# Substitutions in a minibinder against a Methylosinus AraC effector-binding domain

The surface covered by the binder was a largely aromatic stretch of an AraC effector-binding domain-containing protein from Methylosinus, formed by strands, the helices flanking them and several loops. The binder had 64 residues and lay along this surface by its second helix, with further contacts from its first.

Target sequence: MNVEIIEQAAIRAHALAHEGAVATIPETWARLWRWHERAGLAGSPLCPIGVSYDDPEAECGFRYYAGLFFPAGFEGAGDLRILDIPGGRYASYRHVGPYSDIAGAFQNLYGEWLPSSGHEPDDRPALEIYRNTPCDTPAERLVTDLLVPVREG

Starting design: MTLEELRKKFNEEAEELVERAEEYFEKNPGISPRSRRKIIRYALAAIGTGIAIDFLEEFLEKKK

Modelled complex:
Amino acid sequence: MNVEIIEQAAIRAHALAHEGAVATIPETWARLWRWHERAGLAGSPLCPIGVSYDDPEAECGFRYYAGLFFPAGFEGAGDLRILDIPGGRYASYRHVGPYSDIAGAFQNLYGEWLPSSGHEPDDRPALEIYRNTPCDTPAERLVTDLLVPVREG
Amino acid sequence: MTLEELRKKFNEEAEELVERAEEYFEKNPGISPRSRRKIIRYALAAIGTGIAIDFLEEFLEKKK
């Protein structure tokens, strides 16, 4: 798998905290889409972003947020949580293809690549950045960037 | 797509993930039990997110 070390700009995401079993994450996303619809932001470019924190004190040891990142900026009224995700060094894997393969890629990134890489993860969240979506892109051309935060030195 | 259909699709993909992960961990015994659980949870979250985004078209284009 090709992993590139990049300097990623900070990301401001508008997000909902996921509560409950991991199997119900799609319901959290559904609530986020309804928010987007009501906010009147149709036509504004956006990237869905999955945000995973390792949190030993949280239920199941992990916290998840479903978020939207607006590359051209956000000018609507919003009542969602603002996640200011720090920029800096990340290990980035660009996945091209169907979403069904992303979970396996993420597992290999964390379970195989990272432990043998000489890089150390830090306390920033792991990210899934959805650069396009099935609304206008066939499955074989979907682009999803998987980012693992790594210490700079 | 209904909530039940979403959960069924999630469970099918999750089962495949867990089977592949167990085979991988057998080949890589140095990965601790705690790390294995963490890795699986992040990957399961990605399944849920991917399913939700595949469903996005129904929320943005076909909401009647």

All structures and all effects of sequence changes were inferred by computational prediction, and none was measured. Each variant was made from, and compared with, the best design so far, termed the working design. Substitutions always refer to the binder.

## Ala43Phe/Lys63Arg

Variant Ala43Phe/Lys63Arg was predicted to be strongly affinity-lowering. Ala43, in helix 2, had rested against target Ala103, and Lys63, near the C terminus, had formed a salt bridge with target Glu37. The variant could not be placed reliably on the target, so its contacts were unknown. As arginine retains the charge of lysine, crowding by the phenyl ring was the likelier cause, though it was not tested alone.

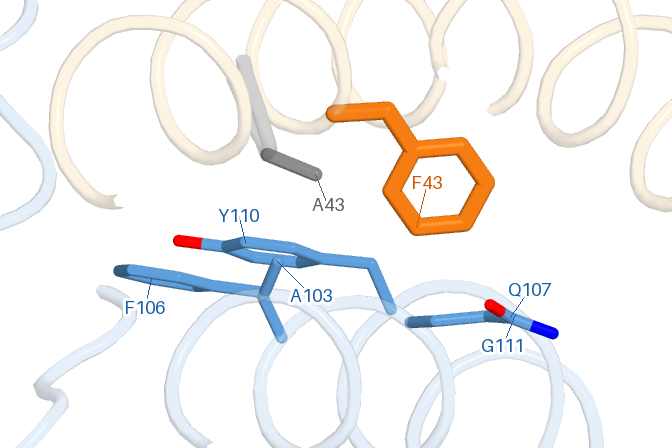
Ala43Phe near target Ala103, Phe106 and Gln107, with the old side chain gray, the new one orange and target residues blue. Only one of the repeated predictions is pictured each time, with dashes for its possible hydrogen bonds; the text follows the consensus of the predictions, so the two can differ.

## Arg7Tyr/Ala45Val

For predicted binding, Arg7Tyr/Ala45Val was harmful. In helix 1, the salt bridge from Arg7 to target Glu27 gave way to a tyrosine hydrogen bond and packing against Glu27 and Thr24. In helix 2, Val45 kept the alanine's contact with target Tyr64 and added Ile25, while binder Arg41 lost its hydrogen bond to the target Cys60 backbone. Either the lost charge or a branched side chain lifting the helix could have been responsible.

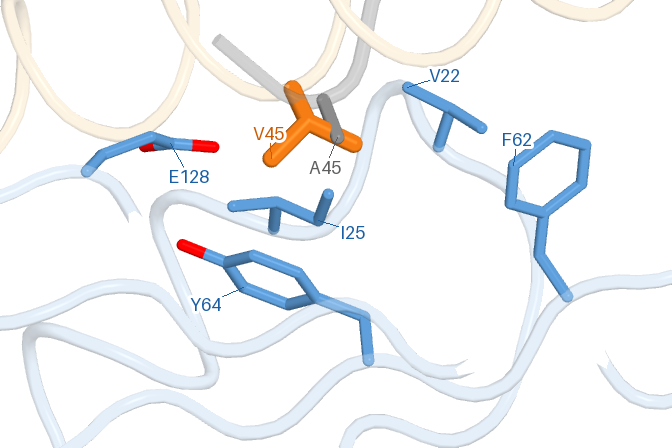
Ala45Val beside target Ile25, Phe62 and Tyr64.

## Tyr24Phe

Tyr24Phe strengthened the modelled interaction with the target. Tyr24, in helix 1, had lain against target Gly111 and Glu112 and hydrogen-bonded to their backbone. Phenylalanine gave up those bonds and packed against Gln107 and Gly111. The hydroxyl may have cost more to strip of water than its bonds repaid, or may have constrained the ring. This variant became the working design.

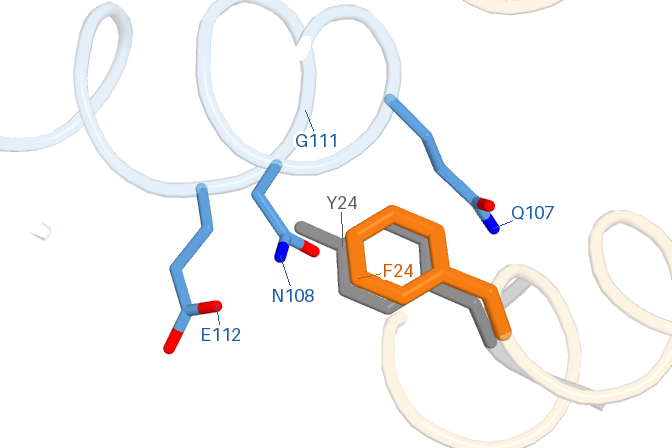
Tyr24Phe near target Gln107, Gly111 and Glu112.

## Tyr42His/Gly48Ala

With Tyr42His/Gly48Ala, computed binding came out far weaker than for the working design. Tyr42, in helix 2, had contacted target Ser52, Tyr110 and Ala126 and hydrogen-bonded to the backbone of target Asp54. Histidine retained Tyr110, now with a hydrogen bond, and Ala126, and touched Phe106, but lost Ser52 and Asp54. Ala48 pressed on target Ile25 and Pro26, which glycine had only grazed, and binder Ala46 gained target Ile102. A smaller, more polar ring probably filled the pocket poorly, although the added methyl at position 48 may have contributed.

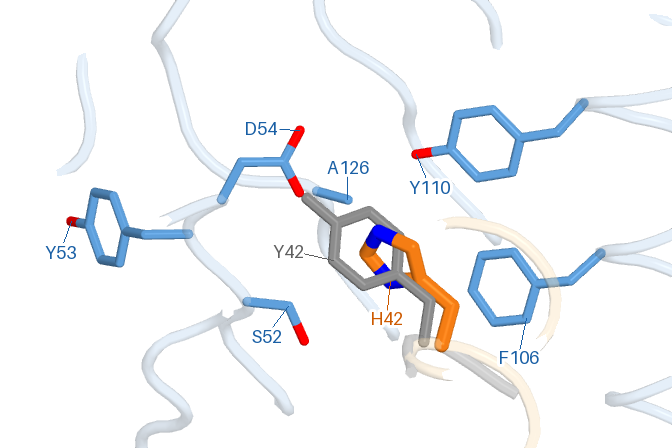
Tyr42His among target Ser52, Asp54, Phe106, Tyr110 and Ala126.

## Tyr42Leu

The predicted interface of Tyr42Leu was worse than that of the working design. Leucine contacted target Phe106 and Tyr110 but reached neither Ser52, Ala126 nor the Asp54 backbone. Binder Ala46 again met target Ile102. This isolated substitution suggested that hydrophobicity was insufficient at position 42, and that the reach of a large, flat ring mattered.

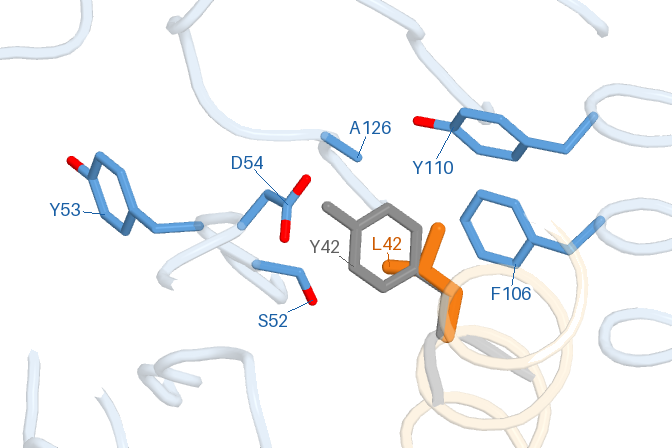
Tyr42Leu with target Ser52, Phe106, Tyr110 and Ala126.

## Arg20Ile/Ile47Leu

Variant Arg20Ile/Ile47Leu was classed as affinity-lowering in the predictions. Arg20, in helix 1, had only brushed target Gly104 and Gln107, and isoleucine remained marginal at Gln107. In helix 2, Ile47 had packed against target Ala103, whereas leucine made no persistent contact. The different branching of leucine may have removed useful packing, but the two effects were not separated.

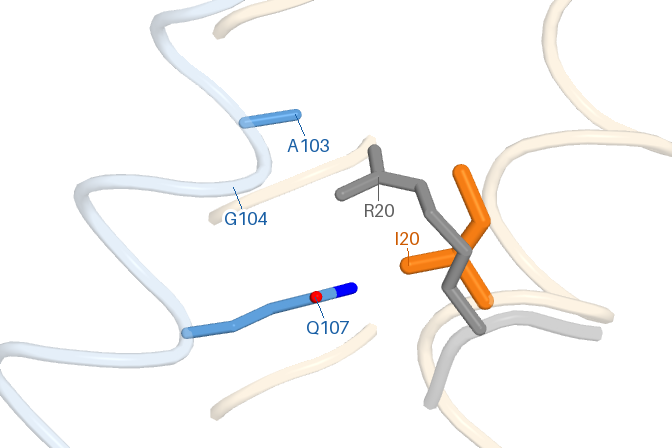
Arg20Ile near target Ala103, Gly104 and Gln107.

## Phe59Tyr/Lys64Ser

For predicted binding, Phe59Tyr/Lys64Ser was inconsequential. Late in helix 2, Tyr59 preserved the phenylalanine's contact with target Ala30 and also touched Trp33. Neither lysine nor serine engaged the target consistently at the terminal position. This end of the binder apparently tolerated modest changes in polarity, and the working design was retained.

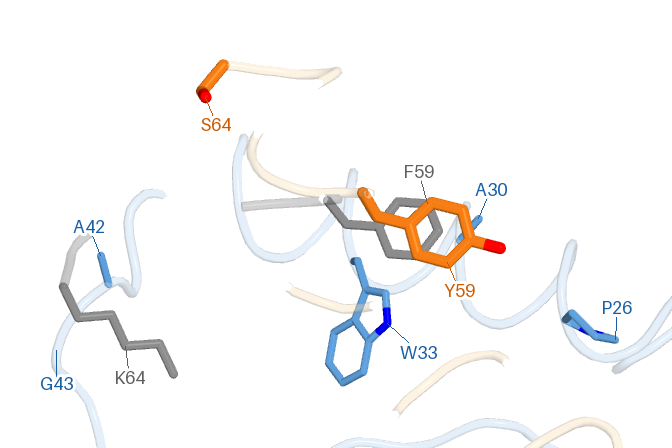
Phe59Tyr and Lys64Ser, shown with target Pro26, Ala30 and Trp33.

## Leu3Lys/Thr49Val

Leu3Lys/Thr49Val greatly weakened the modelled interaction. Leu3, at the start of helix 1, had touched target Glu27. Thr49, in helix 2, had hydrogen-bonded to target Trp29 and Tyr64 while packing against Trp29 and Tyr130. No dependable arrangement of the complex emerged for the variant. Valine resembles threonine in shape but lacks its hydroxyl, so unsatisfied polar groups on the target offered a plausible explanation, without excluding an effect of Lys3.

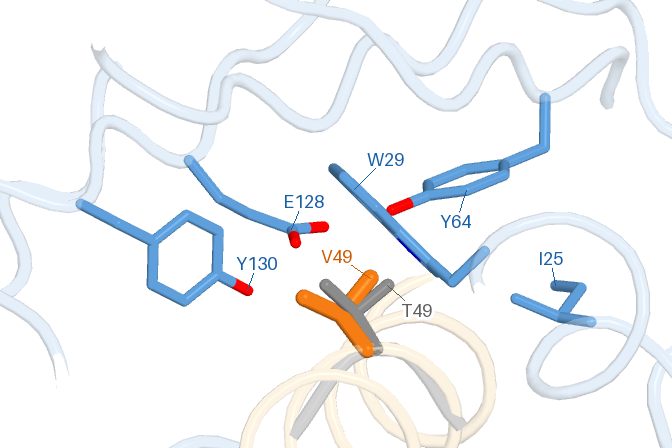
Thr49Val among target Trp29, Tyr64, Glu128 and Tyr130.

## Gly48Tyr

With Gly48Tyr, computed binding came out weaker than for the working design. Where glycine in helix 2 had scarcely met target Ile25 and Pro26, tyrosine packed against both, and against Val22 and Ala23. However, binder Phe10 lost those last two partners and binder Leu3 lost target Glu27. The ring thus appeared to displace helix 1, gaining contacts at the expense of existing ones.

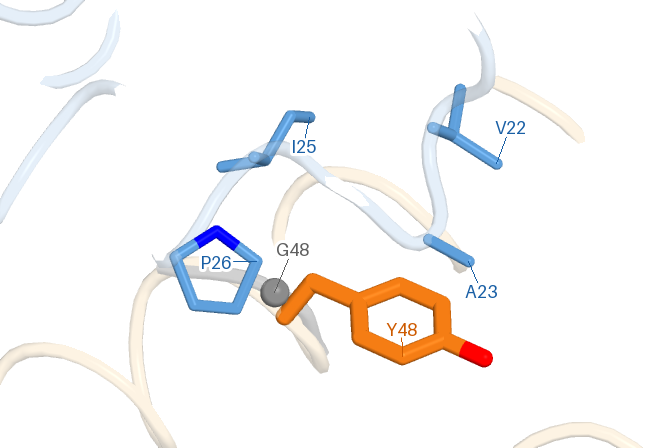
Gly48Tyr beside target Val22, Ala23, Ile25 and Pro26.

## Asp54Phe

The predicted interface of Asp54Phe was about equal to that of the working design. Binder Asp54, in helix 2, had rested on target Tyr99; phenylalanine did likewise and added Pro134. Since neither the lost charge nor the larger hydrophobic surface had an evident effect, the position was probably peripheral. The substitution was not kept.

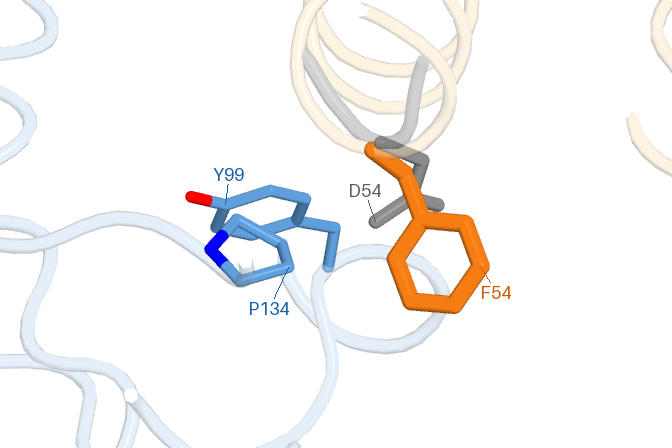
Binder Asp54Phe next to target Tyr99 and Pro134.

## Arg41Pro

Variant Arg41Pro was predicted to be affinity-lowering. Both residues contacted target Phe62. Nearby, the salt bridge to target Asp54 passed from binder Lys38 to binder Arg37, which also met target Pro56. These exchanges did not clearly explain the decline. Proline lacks the amide hydrogen needed within a helix, and may have distorted helix 2 immediately before Tyr42.

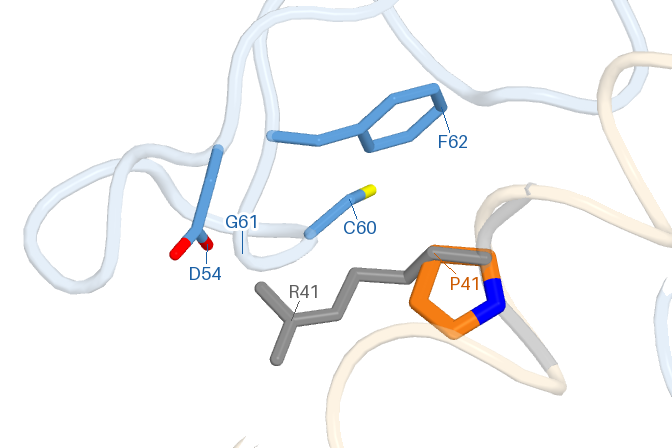
Arg41Pro near target Asp54, Cys60, Gly61 and Phe62.

## Leu3Phe/Leu56Arg

For predicted binding, Leu3Phe/Leu56Arg was beneficial. Phe3 kept the contact with target Glu27 and added Ala30. In helix 2, Arg56 preserved the leucine's packing on target Trp33 while adding a hydrogen bond to His36 and a salt bridge to Glu37. Arginine suits such a border, since its long stem can cover a ring while its charged tip reaches polar partners.

Elsewhere, the binder Ala52 backbone accepted a hydrogen bond from target Trp33, and binder Leu44 and Leu60 gained target Val22 and Glu37, respectively. Binder Phe24 lost target Gln107, and Lys38 lost its salt bridge. Both substitutions entered the working design, their individual shares unresolved.

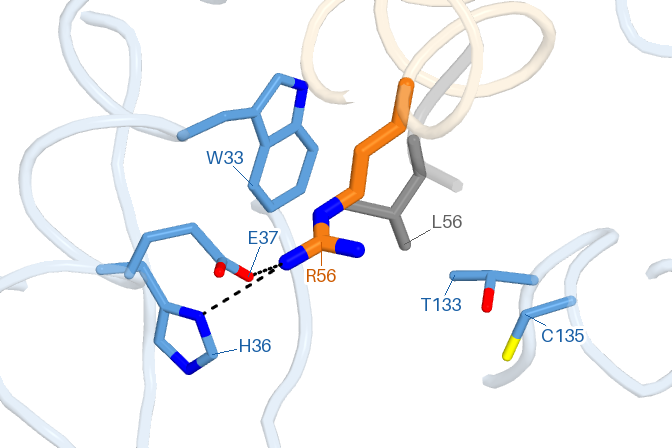
Leu56Arg beside target Trp33, His36 and Glu37.

## Phe24Tyr/Arg56Leu

Phe24Tyr/Arg56Leu, which restored two starting residues, greatly weakened the modelled interaction. Tyr24 recovered its hydrogen bonds to the backbone of target Gly111 and Glu112. Leu56 still covered target Trp33 but could not bond to His36 or Glu37, and binder Ala52 and Leu60 lost their contacts with Trp33. Gains elsewhere, including the salt bridge from binder Lys38 to target Asp54, did not compensate. The result agreed with the earlier preference for Phe24 and suggested that Arg56 was useful, since Phe3 alone did not sustain the improvement.

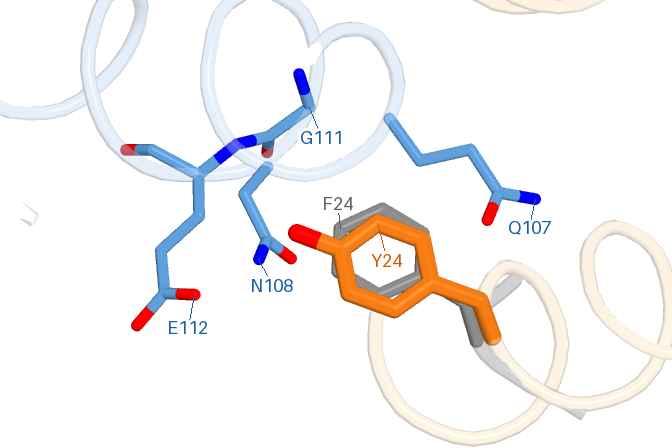
Phe24Tyr near target Gln107, Gly111 and Glu112.

## Phe3Tyr/Ile39Leu

With Phe3Tyr/Ile39Leu, computed binding came out weaker than for the working design. Tyr3 left target Glu27 and Ala30 and only skimmed target Arg34. In helix 2, Leu39 kept the isoleucine's contact with target Gln107 but lost Tyr110, while binder Phe24 exchanged target Glu112 for Gln107. Both substitutions were chemically conservative, yet each removed packing, and either might have caused the decline.

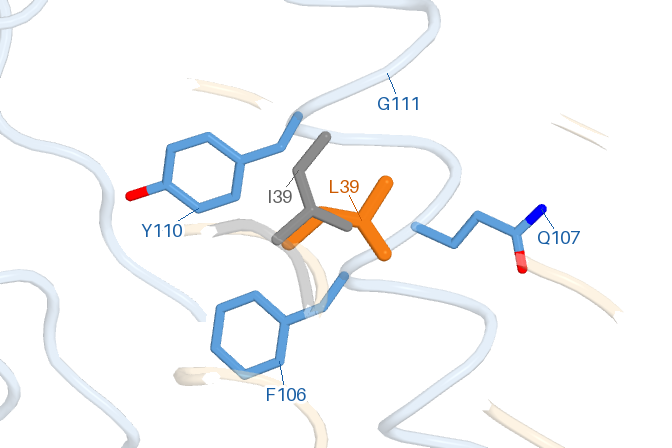
Ile39Leu beside target Gln107 and Tyr110.

## Arg7Glu/Tyr42Phe

The predicted interface of Arg7Glu/Tyr42Phe roughly matched that of the working design. Glu7 gave up the salt bridge to target Glu27 and touched Ala23. Phe42 lost the hydrogen bond to the target Asp54 backbone but kept the contacts with Ser52, Tyr53, Phe62, Tyr110 and Ala126. Binder Leu44 lost target Val22, and the hydrogen bonds from binder Thr49 and Ala52 to target Trp29 and Trp33 also lapsed.

Unless opposing effects had cancelled, the ring at position 42 mattered more than its hydroxyl, and the Arg7 salt bridge was dispensable. This made Val45 the likelier liability in Arg7Tyr/Ala45Val. Neither substitution was kept.

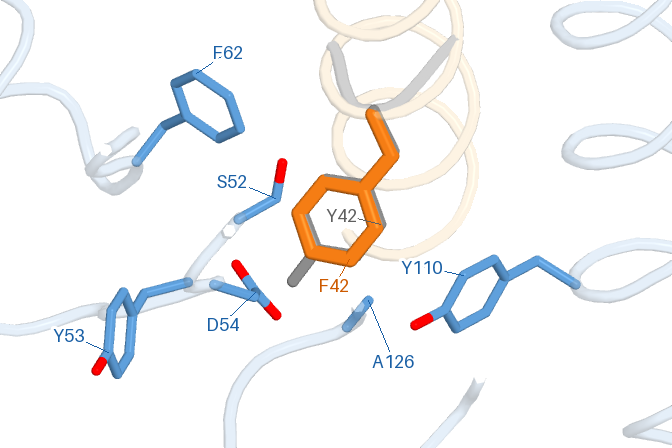
Tyr42Phe among target Ser52, Tyr53, Phe62, Tyr110 and Ala126.

## Arg41Ser/Asp54Lys

Variant Arg41Ser/Asp54Lys was predicted to be affinity-preserving. Ser41 retained target Phe62 and hydrogen-bonded to the Cys60 backbone, while Lys54 made only glancing contact with target Tyr99 and Pro134, in place of the aspartate's packing on Tyr99. Binder Lys38 regained its salt bridge, Arg56 lost its own, and Phe59 left target Trp33. The tolerance of serine supported a backbone explanation for the effect of Arg41Pro. The working design remained unchanged.

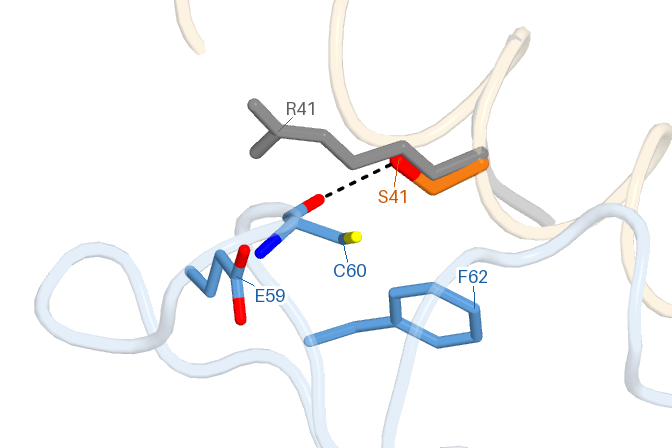
Arg41Ser near target Glu59, Cys60 and Phe62.

## Phe10Tyr/Arg34Glu

For predicted binding, Phe10Tyr/Arg34Glu was beneficial. In helix 1, Tyr10 kept target Ala23 but lost Val22. Early in helix 2, binder Arg34 had formed a salt bridge with target Asp54, and glutamate placed a like charge there instead. Binder Arg37 took over the bridge and packed against target Pro56. Binder Phe24 regained target Gln107, whereas Phe3 lost Glu27 and Ala30, and Phe59 lost Trp33.

The contacts of the substituted residues did not explain the gain. Glu34 may have helped to position Arg37 or stabilized the start of the helix, but it was not tested apart from Tyr10. Both were carried forward.

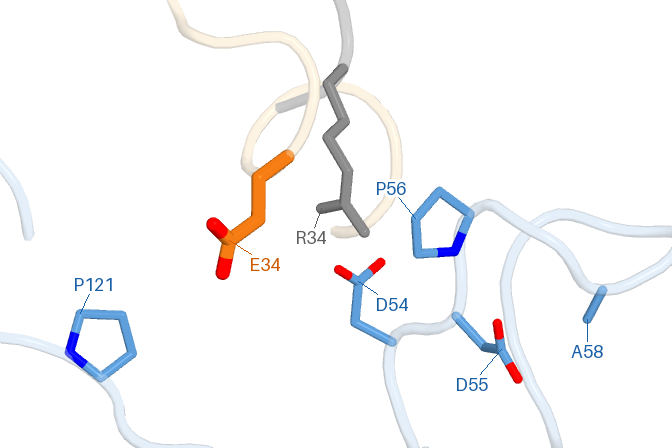
Binder Arg34Glu near target Asp54, Asp55 and Pro56.

## The design carrying Leu3Phe/Phe10Tyr/Tyr24Phe/Arg34Glu/Leu56Arg

This last working design was the best overall. It had a confidently modelled interface and was predicted to bind far better than the starting design.

Final design: MTFEELRKKYNEEAEELVERAEEFFEKNPGISPESRRKIIRYALAAIGTGIAIDFREEFLEKKK

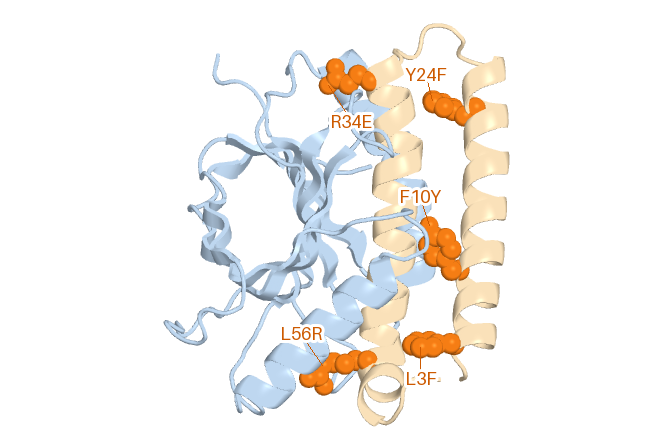
The final complex, with the target pale blue, the binder pale orange and side chains that differ from the start as orange spheres.

## What the predictions favored at this surface

Helix 2 carried most of the interface. The predictions favored tyrosine or phenylalanine at binder position 42, in the pocket lined by target Ser52, Phe62, Tyr110 and Ala126, and threonine at 49, bonded to target Trp29 and Tyr64. They also favored small residues at 43, 45 and 48, and isoleucine at 39 and 47. Among these, only positions 42 and 48 were tested by single substitutions.

Toward the edges, the preferred residues were phenylalanine at 24, against target Gln107, Gly111 and Glu112, and arginine at 56, against target Trp33 and His36. In the final model Arg37 supplied the salt bridge to target Asp54, while Phe3, Tyr10 and Glu34 had no individually established benefit. Binder positions 7, 41, 54, 59 and 64 tolerated some change.

The changes to avoid, as predicted, were proline at 41, a smaller or non-aromatic side chain at 42, bulk on the closely fitting face of helix 2, a hydroxyl on the ring at 24 and, less certainly, loss of the hydroxyl at 49.